The target is a cupin 2 conserved barrel domain-containing protein from Acidobacteriota.

Target sequence: MERVAKEILKDVALEETAPKPRAHKNPVDHWAPAVLLERAAYLRKMAKLGDGSASEVLKEYPQHCAMLSFRSRSGEAEVHEKWADLFVVLAGTATLITGGVVAEARIVAPGETRGTAIESGTRQTLRAGELTHVPAGTPHQILLAGENTITCLVMKVQEMQ

Starting minibinder sequence: SPFEFLKHLGPYRIDPETLARILKKLFKSEKLRRKGIKEYVKGQNFLKKEALEYAMKVLKYLQ

Predicted starting complex, target first:
Amino acid sequence: MERVAKEILKDVALEETAPKPRAHKNPVDHWAPAVLLERAAYLRKMAKLGDGSASEVLKEYPQHCAMLSFRSRSGEAEVHEKWADLFVVLAGTATLITGGVVAEARIVAPGETRGTAIESGTRQTLRAGELTHVPAGTPHQILLAGENTITCLVMKVQEMQ
Amino acid sequence: SPFEFLKHLGPYRIDPETLARILKKLFKSEKLRRKGIKEYVKGQNFLKKEALEYAMKVLKYLQ
């Protein structure tokens, strides 16, 4: 896989390191609600190009990242072995299913499982403003009814072993 | 063209799984999907190590 990626990128001009900053600083990142809403509208467009969902990384940090996620269609069942999800609903509503057993489970990347459904999980309605924490290794699935959509701010946090 | 479109996605980095889904919809051939990765990376501000890691993740989701 690395060899193929190197071949893809061999003719792309890429810096090896960032330009050195004038002083070592860890800046505070800030996103106003209007910025997040504008990004959600962009993700809605990207979701239409794919399968009805789209996510982007707002900022990556050493052991966590901030992401924005949009869905207009129900997702697959997901398991992230190395990452907890801490997410806030910014707009819309959905049903969250957690736990249970992932149907037709398949590994799509190291530590990443997908499936068609969750059986015997716990159901909870998600509404704007609500915060949810899904521990690493916990199956979860977002289901949408009708023409509902959901936008979430997602903090992915690496769990130490 | 689809490659020019991919080059101008941003300013935030689209999730590798999302990019893979878009590439699968845009292109039927693996050769064109790999060119799509290249064009997306060219349009972003990746460091060499970051671009390599990102491309590897997208390739995994394309399999």
């Amino acid at each position: 896989m690395e060899r193929v990626a190197k071949e893809i990128l061999k003719d792309v001009a890429l810096e090896e390191t960032a330009p050195k900053p004038r002083a070592h600083k860890n800046p505070v990142d800030h996103w106003a609600p209007a910025v997040l809403l504008e990004r959600a509208a962009y993700l809605r467009k990207m979701a239409k190009l794919g399968d009805g969902s789209a996510s982007e990384v707002l900022k990556e940090y050493p052991q966590h990242c901030a992401m924005l996620s949009f869905r207009s269609r129900s997702g697959e069942a997901e398991v992230h072995e190395k990452w907890a999800d801490l997410f806030v609903v910014l707009a819309g509503t959905a049903t969250l299913i957690t736990g249970g057993v992932v149907a037709e489970a398949r590994i799509v990347a190291p530590g990443e499982t997908r499936g068609t459904a969750i059986e015997s999980g716990t159901r909870q309605t998600l509404r704007a403003g609500e915060l949810t924490h899904v521990p690493a290794g916990t199956p979860h699935q977002i289901l949408l009814a009708g023409e509902n959509t959901i936008t979430c701010l997602v903090m992915k946090v690496q769990e130490m072993q | 063209s689809p490659f020019e479109f991919l080059k101008h996605l941003g300013p935030y980095r689209i999730d590798p799984e999302t990019l893979a889904r878009i590439l699968k919809k845009l292109f039927k051939s693996e050769k064109l999907r790999r060119k799509g990765i290249k064009e997306y990376v060219k349009g972003q501000n990746f460091l060499k190590k970051e671009a390599l890691e990102y491309a590897m993740k997208v390739l995994k989701y394309l399999q």

All structures and outcomes are computed rather than measured, with each substitution's effect inferred from how a structure prediction model scores the interface.

The first variant, Lys42Phe, alters a residue in the binder's third helix that rests against target Val12. It is predicted to bind worse than the starting design. Phenylalanine reaches the same valine and finds no new partner. The rigid ring may suit this spot less well than a flexible chain whose charged tip can stay in water.

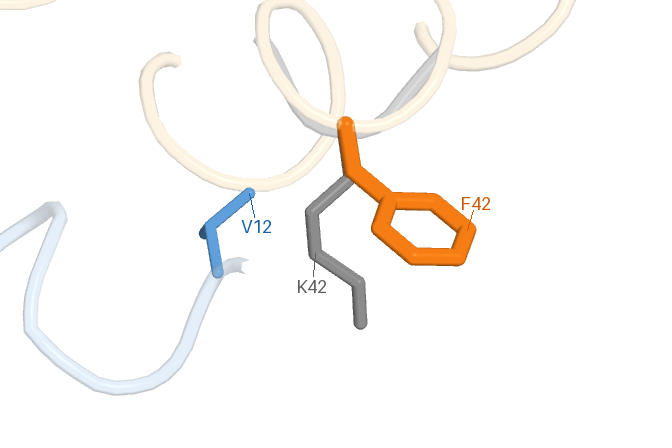
Lys42Phe beside target Val12, with the old side chain gray, the new one orange and the target blue. The close-ups each come from a single predicted structure, whose polar contacts are dashed; the text follows the consensus of the predictions, so the two can differ.

Gly10Pro changes a binder loop residue whose backbone hydrogen-bonds to target Arg39 and Tyr42. Predicted binding is far weaker, and the variant cannot be placed on the target with confidence. Proline lacks an amide hydrogen and cannot adopt many conformations open to glycine, so it probably distorts the loop that presents these bonds.

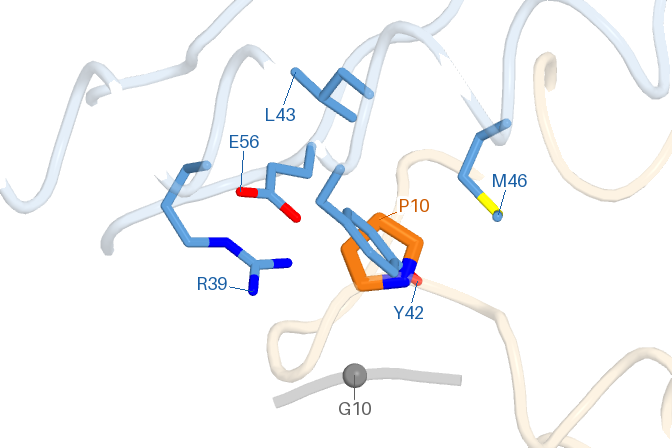
Gly10Pro, overlaid on the earlier design's pose, with target Arg39, Tyr42, Leu43, Met46 and Glu56.

Binder Ile37, in the third helix, packs against target Ile8. The substitution Ile37Met is expected to reduce affinity. Methionine still meets Ile8, but nearby binder Arg34 loses its contact with target Val4. A compact, branched side chain may seat this helix against the target's N-terminal helix better than a longer, more flexible one.

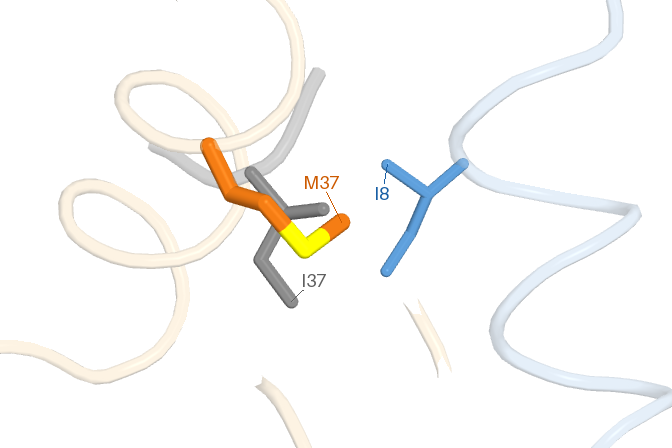
Ile37Met next to target Ile8.

Lys60Asn replaces a lysine in the binder's fourth helix that lies against target Met1. This variant is predicted to bind better and becomes the running best. Asparagine contacts target Ala109 instead, on a strand distant in sequence from Met1. A short, neutral side chain may fit more easily between these two parts of the target, although the contacts alone do not establish the cause.

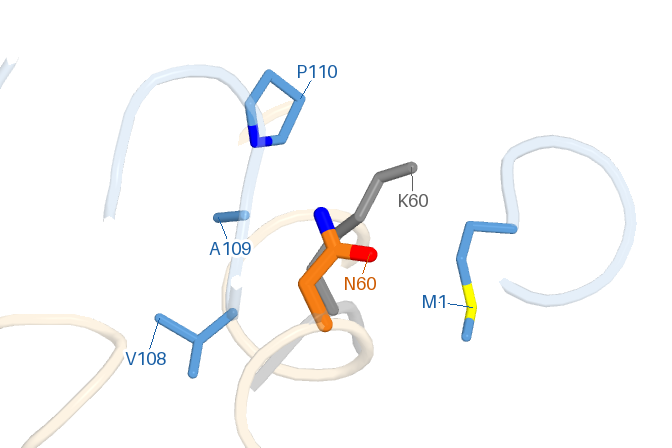
Lys60Asn among target Met1, Val108, Ala109 and Pro110.

Binder Asp15, just before the second helix, forms a backbone-to-backbone hydrogen bond with target Ser55 and packs against Ser55 and Met67. With Asp15Leu, predicted binding is weaker than for the running best. Leucine keeps these interactions and also touches target Glu56. Elsewhere, binder Asn60 and Tyr61 gain hydrogen bonds to the target's Val108 backbone and Arg114, respectively, and binder Glu17 no longer sits near the like-charged target Glu76. These apparent gains do not explain the result. One possibility is that the aspartate's negative charge stabilizes the start of the binder's helix.

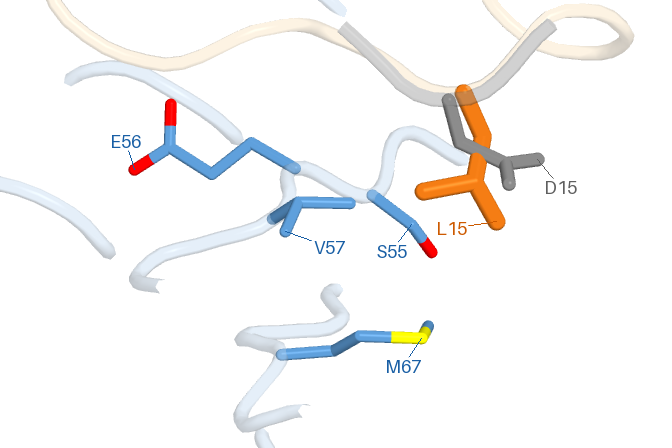
Asp15Leu with target Ser55, Glu56, Val57 and Met67.

Tyr12Gly removes a binder loop side chain that hydrogen-bonds to target Trp31 and packs against Arg39, Glu56, Val57 and Leu58. The substitution is expected to reduce affinity sharply, and no reliable bound arrangement emerges. Tyrosine offers both a broad ring and a polar tip to this mixed surface. Glycine offers neither and probably loosens the loop as well.

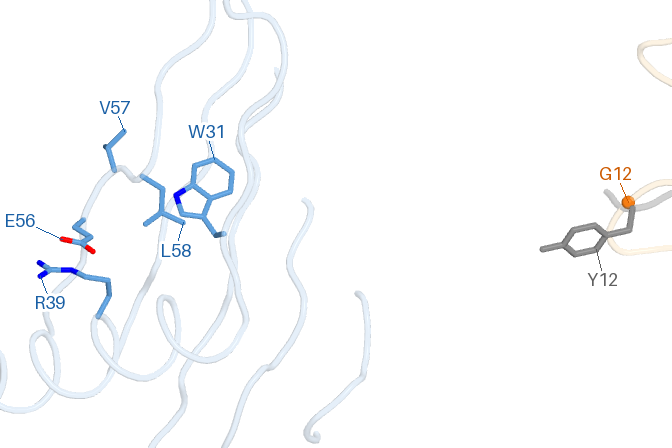
Tyr12Gly with target Trp31, Arg39, Glu56, Val57 and Leu58.

In the binder's fourth helix, Leu52Ile changes a residue lying against target Glu2, Ala5 and Lys6. Predicted binding is essentially unchanged, and the running best retains leucine. Isoleucine keeps only the Lys6 contact, while binder Ala55 now meets target Ala5. The two helices appear able to accommodate either isomer by redistributing their packing.

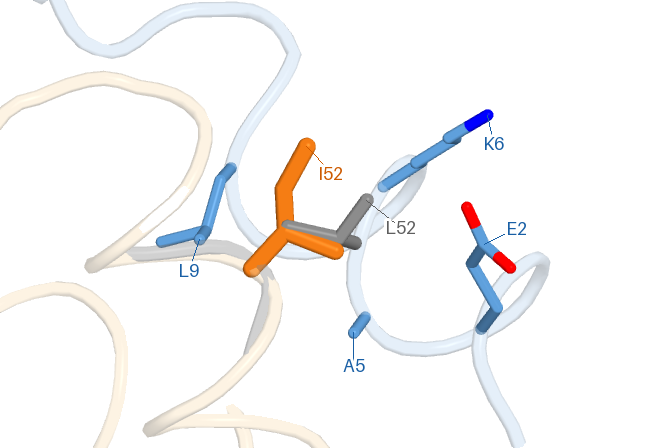
Leu52Ile with target Glu2, Ala5, Lys6 and Leu9.

Binder Phe46, in the loop between the third and fourth helices, only grazes target Leu14 and Glu15. The Phe46Leu variant is inferior by the score. Leucine brushes the same residues, and a salt bridge appears elsewhere between binder Arg13 and target Glu60, so the contacts do not account for the decline. The aromatic ring may help shape the binder's own loop.

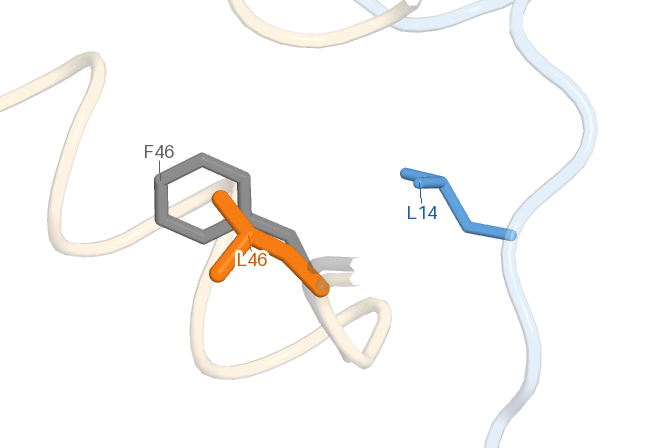
Phe46Leu near target Leu14.

Lys48Asn falls at the start of the binder's fourth helix. The lysine packs against target Leu14 and Glu16, pairs its backbone with that of Glu15, and forms a salt bridge with Glu16. The variant is predicted to bind much worse. Asparagine preserves the backbone bond and the Leu14 contact, but has only a hydrogen bond to Glu16 in place of the salt bridge and packing. A new salt bridge between binder Lys38 and target Asp11 does not compensate. This acidic target loop likely favors both the length and the charge of lysine.

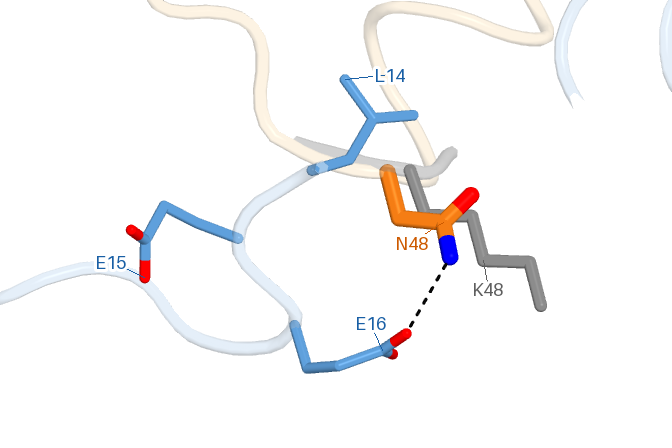
Lys48Asn with target Leu14, Glu15 and Glu16.

Binder Arg21, in the second helix, packs against target Asp51, forms a salt bridge with it and hydrogen-bonds to Ser53. Arg21Lys is expected to enhance affinity, and it joins Lys60Asn in the running best. Lysine keeps both interactions with Asp51 but gives up the bond to Ser53, which therefore seems dispensable. The contacts do not show why lysine is preferred, though its smaller charged group may be easier to accommodate.

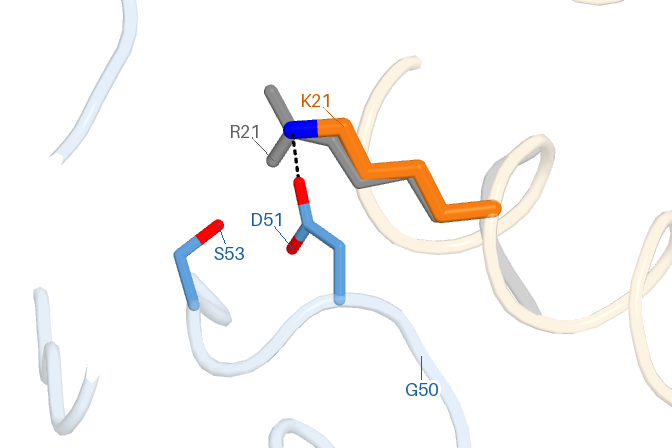
Arg21Lys with target Gly50, Asp51 and Ser53.

Leu26Gln alters a residue of the binder's second helix that has no consistent contact with the target. The variant is predicted to bind far worse than the running best, and its position on the target becomes uncertain. The leucine probably belongs to the binder's hydrophobic core, where a polar amide could disturb the arrangement of the helices that do reach the target.

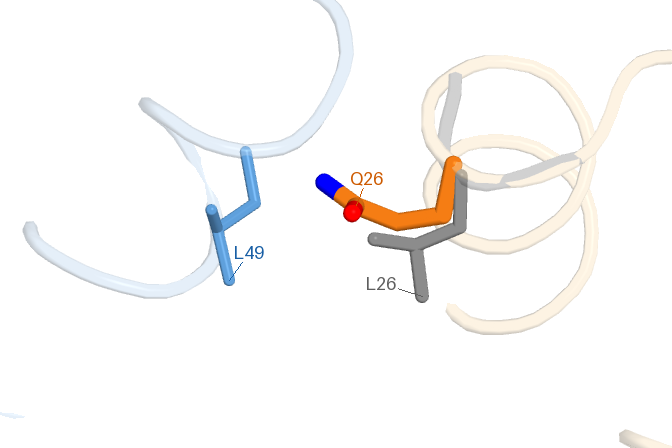
Leu26Gln, superimposed on the earlier design's pose, with target Leu49.

At the binder's C-terminus, Gln63Arg replaces a residue that rests on target Met1. The substitution is expected to leave affinity about the same and is not carried forward. Arginine also rests on Met1 and forms no salt bridge. This end of the chain is probably exposed enough to accept either long polar side chain.

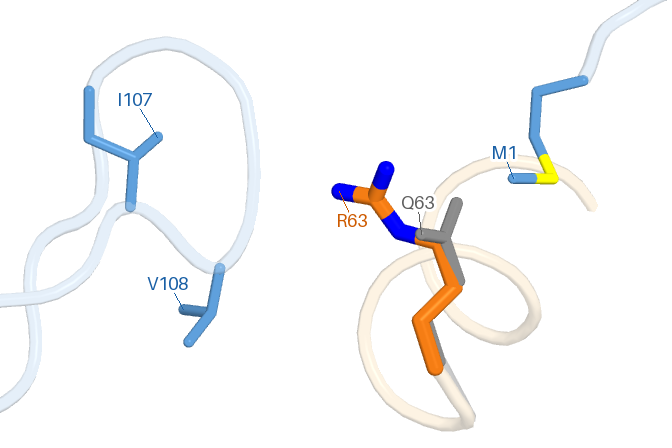
Gln63Arg with target Met1, Ile107 and Val108.

Binder Ile14 lies in the loop that runs along a target strand, and it packs against Met46 on a neighboring target helix. With Ile14Leu, predicted binding is stronger, and the substitution is added to the running best. Leucine makes only light contact with target Tyr42, Leu43, Met46, Ser55 and Glu56, so no firm new interaction explains the gain. Moving the branch point away from the backbone may let the side chain settle more comfortably between the helix and the strand.

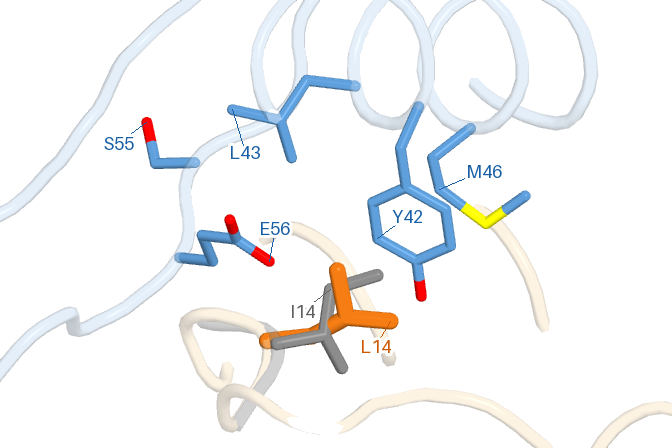
Ile14Leu among target Tyr42, Leu43, Met46, Ser55 and Glu56.

Leu47Phe changes the binder loop residue just before the fourth helix, which packs against target Glu15, Thr17 and Ala18. The variant is markedly inferior by the score and yields no dependable model of the complex. Although both residues are hydrophobic, the larger, flat ring may not fit against this target loop. It could also displace binder Lys48 from its partners.

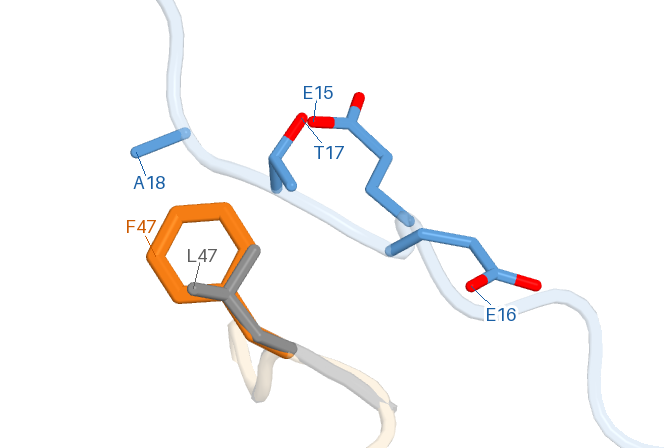
Leu47Phe, placed on the earlier design's pose, with target Glu15, Glu16, Thr17 and Ala18.

Asp15Asn returns to the binder aspartate that pairs with the backbone of target Ser55 and packs against Ser55 and Met67. A large reduction in affinity is expected. Asparagine holds no stable contact with the target, and binder Lys25 also loses its packing against target Leu49. Since the two side chains are nearly the same size, the result points to a role for the negative charge, which leucine also lacks.

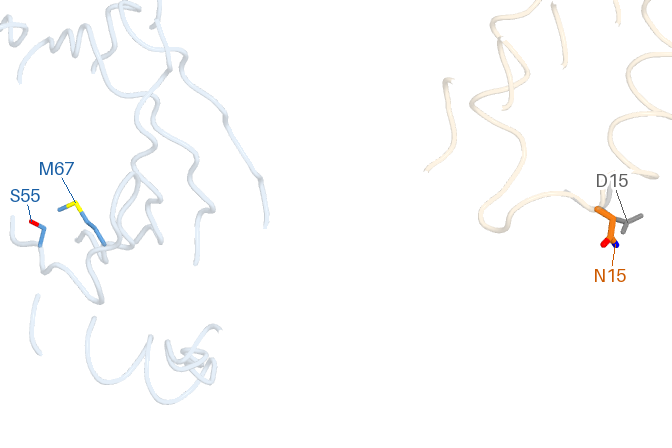
Asp15Asn with target Ser55 and Met67.

Phe46Lys substitutes the binder loop phenylalanine that lightly touches target Leu14 and Glu15. Predicted binding is much weaker, and the model cannot settle on a trustworthy placement. Together with the smaller decline for leucine, this suggests that the position needs hydrophobic bulk, preferably aromatic. Its role may be to support the loop that leads into binder Leu47 and Lys48.

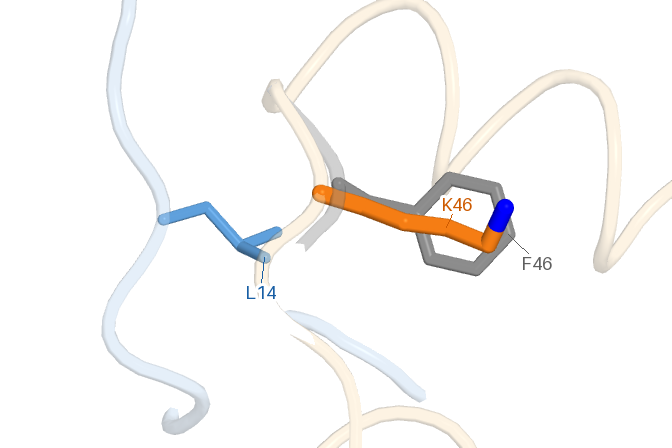
Phe46Lys near target Leu14.

Asp15Gly removes the side chain from the binder residue that contacts target Ser55 and Met67. This variant is predicted to bind far worse than the running best. The backbone bond to Ser55 survives, but the packing against both residues is lost. All three replacements at this position remove the carboxylate, which may be needed to organize the start of the second helix. Leucine alone retains the packing, which could explain its milder penalty.

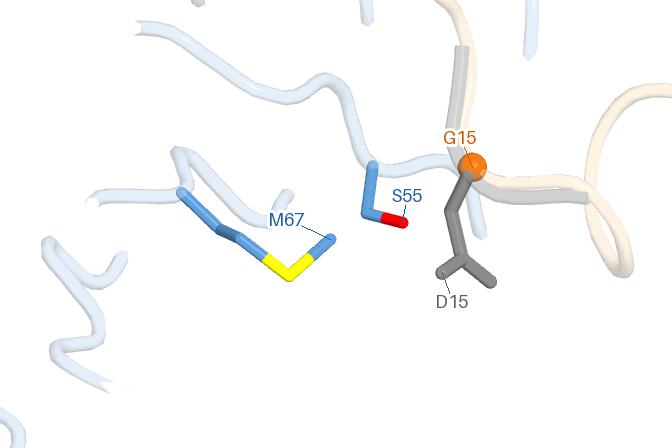
Asp15Gly with target Ser55 and Met67.

The best design overall combines Ile14Leu, Arg21Lys and Lys60Asn. It is predicted to bind far better than the starting design, and its interface is modelled with confidence.

Final sequence: SPFEFLKHLGPYRLDPETLAKILKKLFKSEKLRRKGIKEYVKGQNFLKKEALEYAMKVLNYLQ

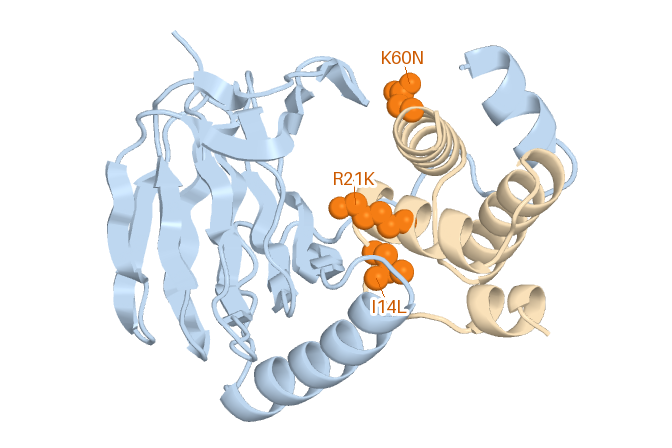
The final complex, with the target pale blue, the binder pale orange and the side chains that differ from the start shown as orange spheres.

For this target, the predictions favor a binder loop that pairs with the strand at target Ser55 and Val57 through the backbones of binder Asp15 and Arg13. That loop does best with glycine at position 10, tyrosine at 12 reaching target Trp31, leucine at 14 and aspartate at 15. Beside it, binder Phe5, Leu9 and Ile22 cover the hydrophobic patch formed by target Met46 and Leu49, although these positions are untested. Lysine is preferred to arginine at binder position 21, opposite target Asp51.

Along the target's N-terminal helix and the loop that follows, the predictions favor isoleucine at binder position 37, leucine or isoleucine at 52, leucine at 47, and lysine at both 42 and 48, the latter pairing with target Glu16. A short, neutral asparagine suits position 60 near target Ala109, while position 63 accepts glutamine or arginine.

The changes the predictions disfavor most are proline at binder position 10, removal of the ring at 12, an aromatic ring at 47, and loss of charge at 15 or 48. Polar replacements for binder Leu26 and Phe46 are also best avoided, since these residues probably support the binding surface despite having little or no contact with the target.